# Designing a minibinder against NifQ

The target is the nitrogen fixation protein NifQ from Methylocystaceae.

Target sequence: MAFLSEDRRSESGLRPPKPDPADIYVRLRSRPSDFGRDDPFTAHVFCCVLALGVSEAEGRPGALGQSLALGRAELEHLIDRWAPEARAMVDLSMEAEMVGLDDEEDQIRQLLRRFKGDASEETSWLASILTKRAMSPRHLWQDLGLTKRDELGRLMRERFPGLAERNVDHMKWKKFFYRSLCEMEGFVLCAAPTCRECGDFHDCFGDETGESALARLSRAKPSDS

Starting binder: PLRPGVVHAVPIERDGRFYLRVQHYDRIVEVELSHGNYPPRELYRVLRAVVRANGFKPPSAAR

Modelled complex:
Amino acid sequence: MAFLSEDRRSESGLRPPKPDPADIYVRLRSRPSDFGRDDPFTAHVFCCVLALGVSEAEGRPGALGQSLALGRAELEHLIDRWAPEARAMVDLSMEAEMVGLDDEEDQIRQLLRRFKGDASEETSWLASILTKRAMSPRHLWQDLGLTKRDELGRLMRERFPGLAERNVDHMKWKKFFYRSLCEMEGFVLCAAPTCRECGDFHDCFGDETGESALARLSRAKPSDS
Amino acid sequence: PLRPGVVHAVPIERDGRFYLRVQHYDRIVEVELSHGNYPPRELYRVLRAVVRANGFKPPSAAR
Repeated sequence: MAFLSEDRRSESGLRPPKPDPADIYVRLRSRPSDFGRDDPFTAHVFCCVLALGVSEAEGRPGALGQSLALGRAELEHLIDRWAPEARAMVDLSMEAEMVGLDDEEDQIRQLLRRFKGDASEETSWLASILTKRAMSPRHLWQDLGLTKRDELGRLMRERFPGLAERNVDHMKWKKFFYRSLCEMEGFVLCAAPTCRECGDFHDCFGDETGESALARLSRAKPSDS
Repeated sequence: PLRPGVVHAVPIERDGRFYLRVQHYDRIVEVELSHGNYPPRELYRVLRAVVRANGFKPPSAAR
């Protein structure tokens, strides 16, 4: 029995409640691996995206890998290394061996891979994860399940420093990715002076606001201070 | 001033209607947008479509 909620189905019987990603995250962090103890920030990031992915998958075969753009072997290595409790939450035999990306997604992943700060598997997995989560409708840090925008900034500085250095104006990360793709293709999109002719200027450069997908966990998590 | 050879695109608003203005050298094309709050992915897709449809040839495709 791989899922936390299989023995606690809703009384209606029509559809089990979607697992709360905050509860999944807490379980994933409850028994950290050696890697997770040595690098708790990387473990935090992977547990955030896994909690969202497992919750969103709702037990559907292959859905976790599709949501992260990771094939079966990559998922298995990531889980065993960073979030071993997730092993009981997903049937890896049902995950695709490879997850395809469309041309645009692949261009974003190639951008991220070009600016990797190291050759680790973790940074390669993050290139795929960031690419796929960037396709979701909210701000990237929210759709990664991070607690605030500053965590995404830290992740980018540690894993993709060459790219992070180029985002000097702290542009919204999804917009920055597409601006970077544009620049590599010889385009300039939404230059600052011309953006003032846009009647909705704040929508081009407004602050990233709103809550993490794990916001309940953020507000309820006991402070160490 | 615009950088030579680069395709410049800016969202603009006129009289409550929204456009993406795309310029390459002296050629200017405006494509109407349905609203003023396009996600970055959709704006990028519109831009690429305009570039393709108008035969704009930016130099950085080589580097």

All structures and binding effects described here are computed predictions, not experimental measurements.

## The binder's helix and second strand

What does R41Q do in the helix of the starting binder, our first baseline?

Prediction: Stability stays about the same. Binder Arg41 forms salt bridges with target Asp102 and Glu104 and rests against Met135 and Tyr178. Glutamine keeps only Tyr178, but the binder shifts and its Arg48 pairs with target Asp103, which may compensate.

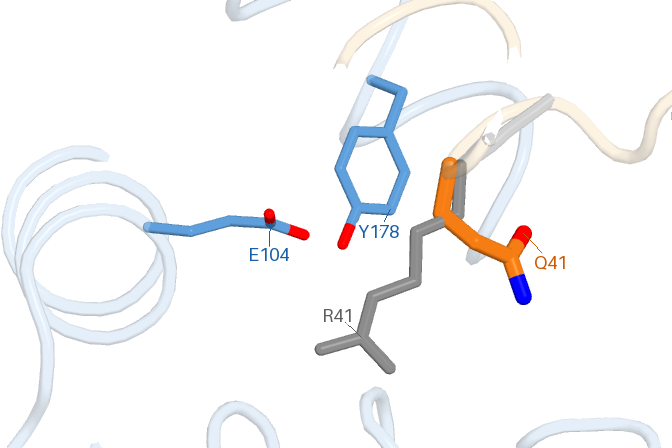
R41Q near Glu104 and Tyr178, with the old side chain overlaid in gray, the new one in orange and target residues in blue. Here and below, any dashes link polar atoms that lie close in one sampled model; only those that persist from model to model count as bonds in the text.

How does L20I fare in the second strand?

Prediction: It destabilizes the complex. Binder Leu20 only grazes target Leu189, yet the mutant cannot be placed reliably on NifQ. So slight a contact does not explain the result.

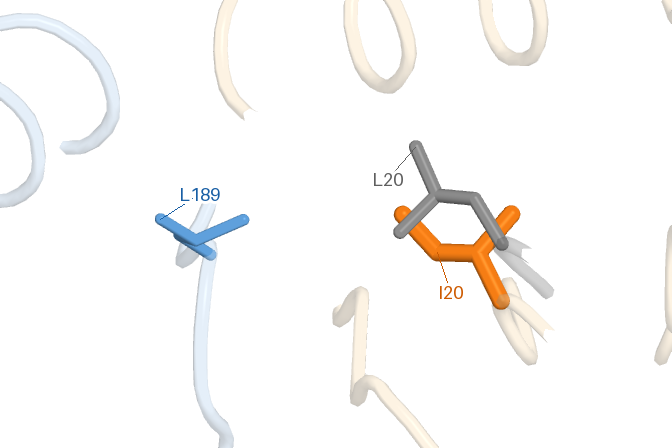
L20I beside target Leu189.

What if R41F puts an aromatic ring on the helix?

Prediction: The substitution is favorable and enters the baseline. Phe41 gives up arginine's salt bridges, keeps target Met135 and Tyr178, and adds Ile108, a largely nonpolar patch that plausibly suits a ring. The binder also moves, bringing its Val10 and Pro11 against target Cys190 and Ala191.

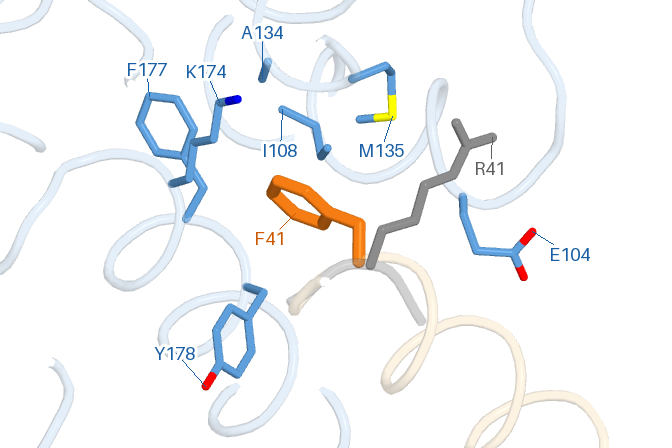
R41F among target Glu104, Ile108, Met135 and Tyr178.

What happens with F41L?

Prediction: Leucine is computed to be unfavorable. It meets the same target residues as phenylalanine, but binder Pro11 loses target Ala191, and binder Tyr44 no longer leans on target Glu185. Shape may matter here as well as hydrophobicity.

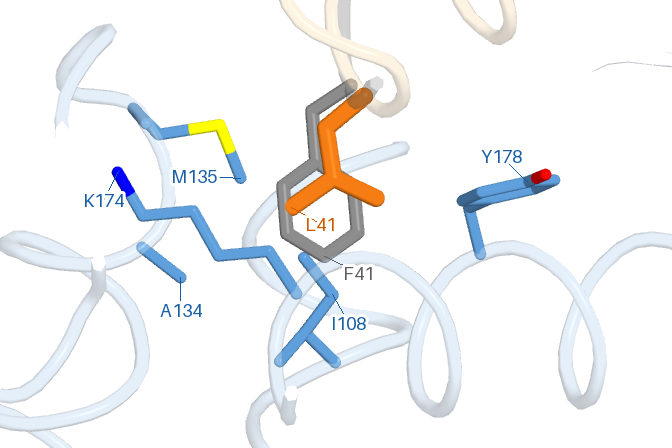
F41L with target Ile108, Met135 and Tyr178.

How does P40Y affect the neighboring helix position?

Prediction: It stabilizes the complex and is carried forward. In the baseline, binder Pro40 touches only target Tyr178. Tyrosine also reaches Lys175, Arg179, Cys182, Leu189 and Ala191, and hydrogen-bonds to the Leu189 backbone. A broad ring with a polar tip seems well matched to this space between a target helix and strand.

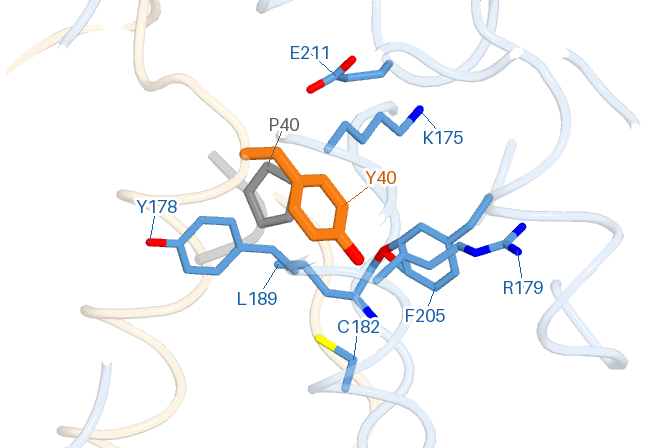
P40Y among target Lys175, Tyr178, Arg179, Cys182 and Leu189.

## The paired strands

What does A9M do in the binder's first strand?

Prediction: It strongly destabilizes the complex. Like alanine, Met9 makes backbone hydrogen bonds with target Val188 and Cys190, and it adds contact with Leu189. However, the binder shifts, separating its Val6, Pro11 and Tyr40 from target Phe187, Ala191 and Arg179, respectively. There is probably too little room for a long side chain.

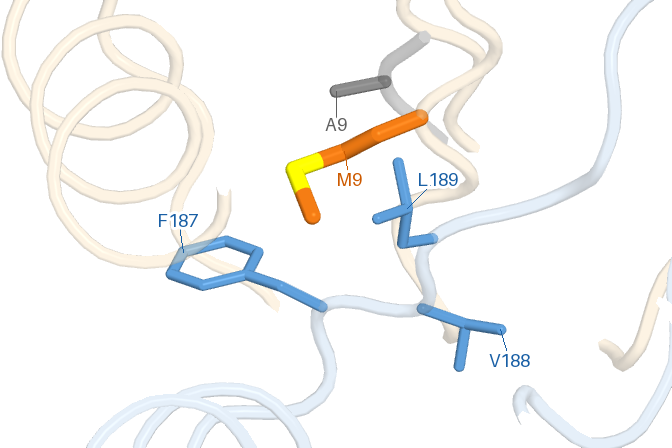
A9M alongside target Phe187, Val188 and Leu189.

## Charges along the helix

Does R48K, exchanging one positive residue for another, matter?

Prediction: The effect is roughly neutral, so Arg48 stays. Lysine retains the salt bridge to target Glu185 and the contact with Phe187, while dropping arginine's links to Asp103 and Gln107. Those links appear dispensable.

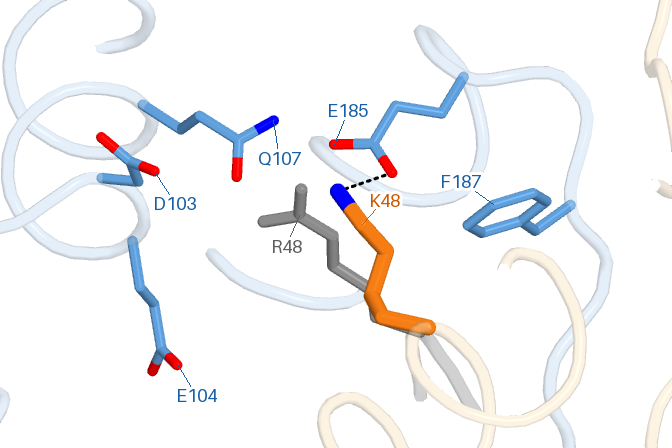
R48K near target Asp103, Gln107, Glu185 and Phe187.

What comes of introducing a negative charge with F41E?

Prediction: This mutant is computed to be favorable and becomes the baseline. With Tyr40 in place, binder Phe41 touches only target Tyr178. Glutamate also reaches Lys174, and the repositioned binder's Arg45 hydrogen-bonds to target Tyr178. The lysine's positive charge may help, although no salt bridge to it is modelled.

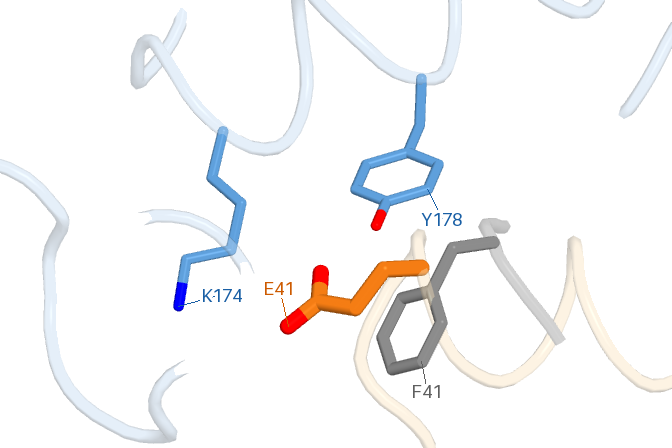
F41E beside target Lys174 and Tyr178.

And if E41D shortens that side chain?

Prediction: The complex is destabilized. Aspartate keeps the charge and the contact with target Tyr178 but loses Lys174 as the binder shifts. This suggests that negative charge alone is not enough without the reach.

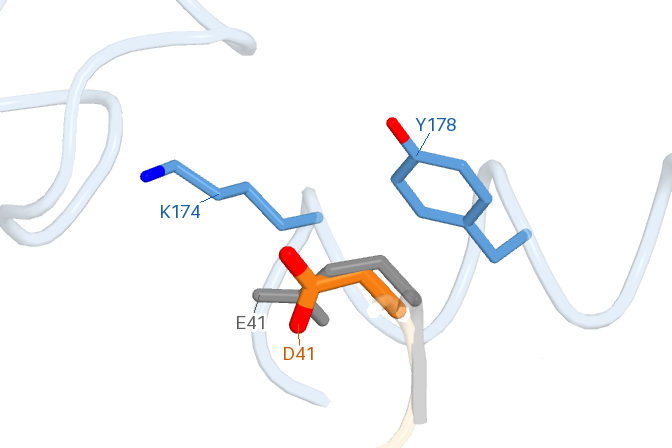
E41D with target Lys174 and Tyr178.

## The C-terminal tail

What does R63F do at the end of the chain?

Prediction: Little changes, and the baseline stands. Binder Arg63 only brushes target Gln107 and Arg114. Phenylalanine settles against Leu111, Arg114, Phe115 and Met184, with a backbone hydrogen bond to Arg114. These added contacts bring no clear predicted gain, perhaps because pinning down a loose tail has a cost.

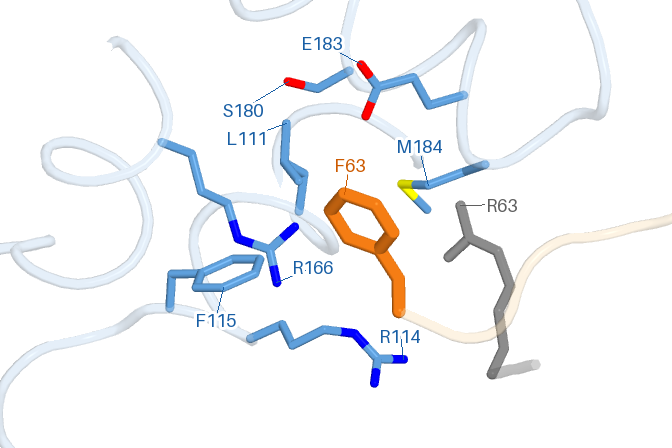
R63F near target Leu111, Arg114, Phe115 and Met184.

## The helix against NifQ's aromatic residues

How does V51W fare farther along the helix?

Prediction: It is highly unfavorable. Both side chains touch target Phe187, but with tryptophan the binder moves and its Pro58 loses target Gly186 and Phe187. The large ring probably crowds a site that valine fits.

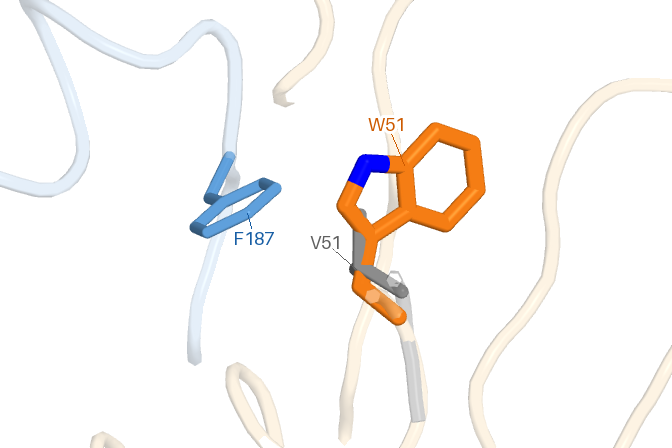
V51W beside target Phe187.

What about the same ring at another site, with E41W?

Prediction: Stability is essentially unchanged, and Glu41 remains. Tryptophan preserves contact with target Lys174 and Tyr178 and adds Lys175, while binder Tyr44 loses target Glu104. Position 41 apparently need not be charged.

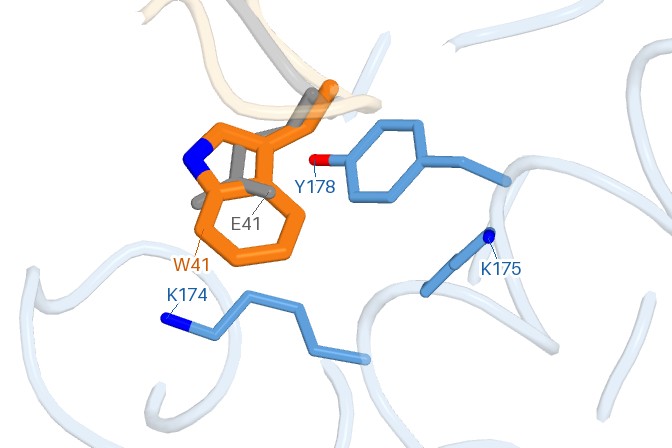
E41W with target Lys174, Lys175 and Tyr178.

## The terminal loops and the helix

What is the effect of V6R, just before the first strand?

Prediction: It is about neutral and is not kept. Arginine maintains valine's contact with target Val188 and adds Gly186, while binder Val7 slips off target Phe187. The gain and loss may cancel.

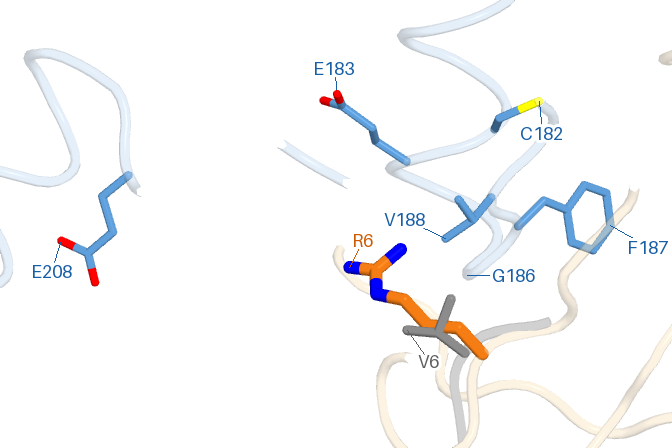
V6R near target Gly186, Phe187 and Val188.

How does the helix respond to a flexible, nonpolar side chain in E41M?

Prediction: Methionine destabilizes the complex. It keeps target Tyr178 but, like aspartate, misses Lys174. Binder Arg45 also loses its hydrogen bond to target Tyr178, so length alone does not seem to reproduce glutamate's fit.

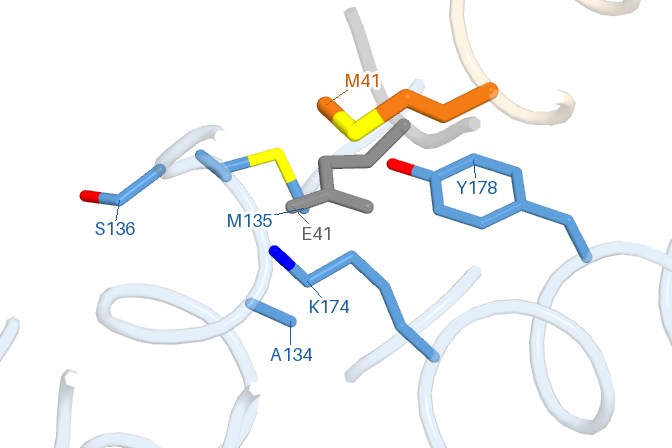
E41M among target Met135, Lys174 and Tyr178.

What if R63E reverses the charge of the last side chain?

Prediction: The mutant is on a par with the baseline, which stays. Glutamate has no lasting contact with NifQ, and arginine had only marginal ones, so there seems to be little to lose.

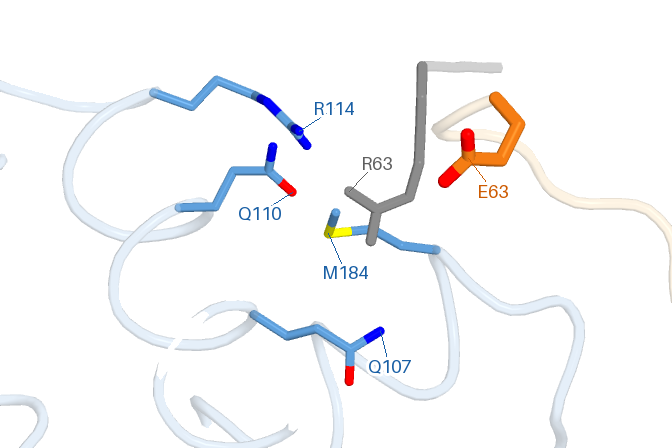
R63E with target Gln107, Gln110 and Arg114.

What does L2R do at the opposite end?

Prediction: It makes no appreciable difference, and Leu2 is retained. Leucine has no consistent partner on NifQ, and arginine merely skims target Asp203, apparently too loosely for the opposite charges to count.

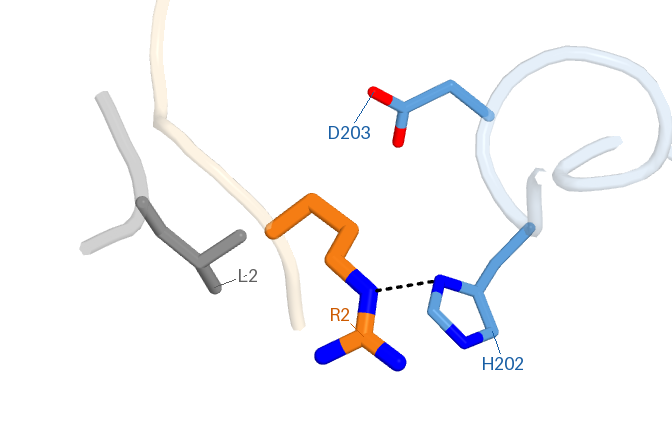
L2R near target His202 and Asp203.

What happens with Y44L in the middle of the helix?

Prediction: The substitution is computed to be strongly unfavorable. Binder Tyr44 nestles among target Glu104, Tyr178, Leu181, Cys182, Glu185 and Phe187, and hydrogen-bonds to Gln107 and Glu185. With leucine, no reliable bound arrangement emerges. Losing both the ring and its hydroxyl is the likely cause, though this mutant cannot separate their contributions.

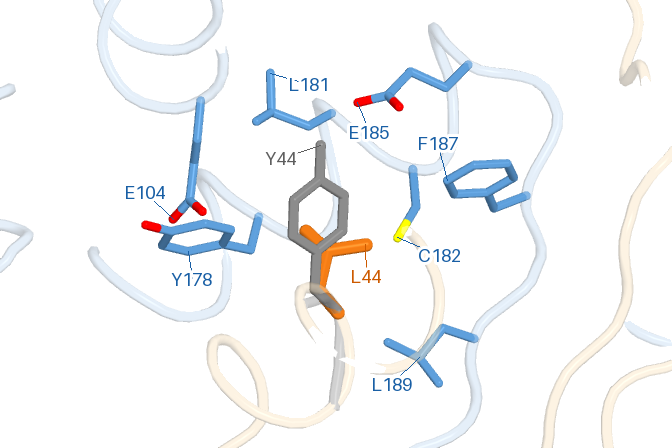
Y44L overlaid on the baseline pose, among target Glu104, Tyr178, Leu181, Cys182, Glu185 and Phe187.

## What NifQ wants from a binder

The best design in the series carries P40Y and R41E, the latter reached by way of phenylalanine. Its interface is modelled with confidence, and it is computed to be far more favorable than the start.

Final binder: PLRPGVVHAVPIERDGRFYLRVQHYDRIVEVELSHGNYPYEELYRVLRAVVRANGFKPPSAAR

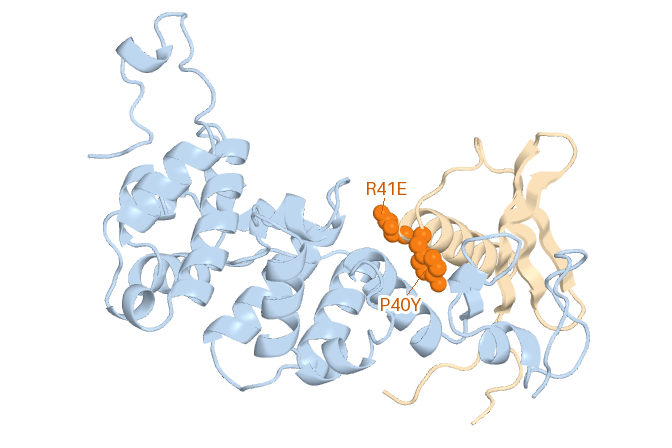
The final complex, with NifQ in pale blue, the binder in pale orange and side chains that differ from the start as orange spheres.

The predictions favor a binder helix anchored by tyrosines at positions 40 and 44, each combining broad packing with hydrogen bonding. Beside Tyr40, position 41 does best when it reaches both target Lys174 and Tyr178, as glutamate and tryptophan do and phenylalanine, aspartate and methionine do not. Either arginine or lysine serves at position 48, opposite target Glu185.

The favored designs also pair the backbone of binder Val7 and Ala9 with target Gly186, Val188 and Cys190, and keep Ala9 and Val51 compact. The predictions argue against methionine at 9, tryptophan at 51, leucine at 44 and, for less clear reasons, isoleucine at 20. The substitutions tried at loop positions 2, 6 and 63 have little computed effect, even when they add contacts.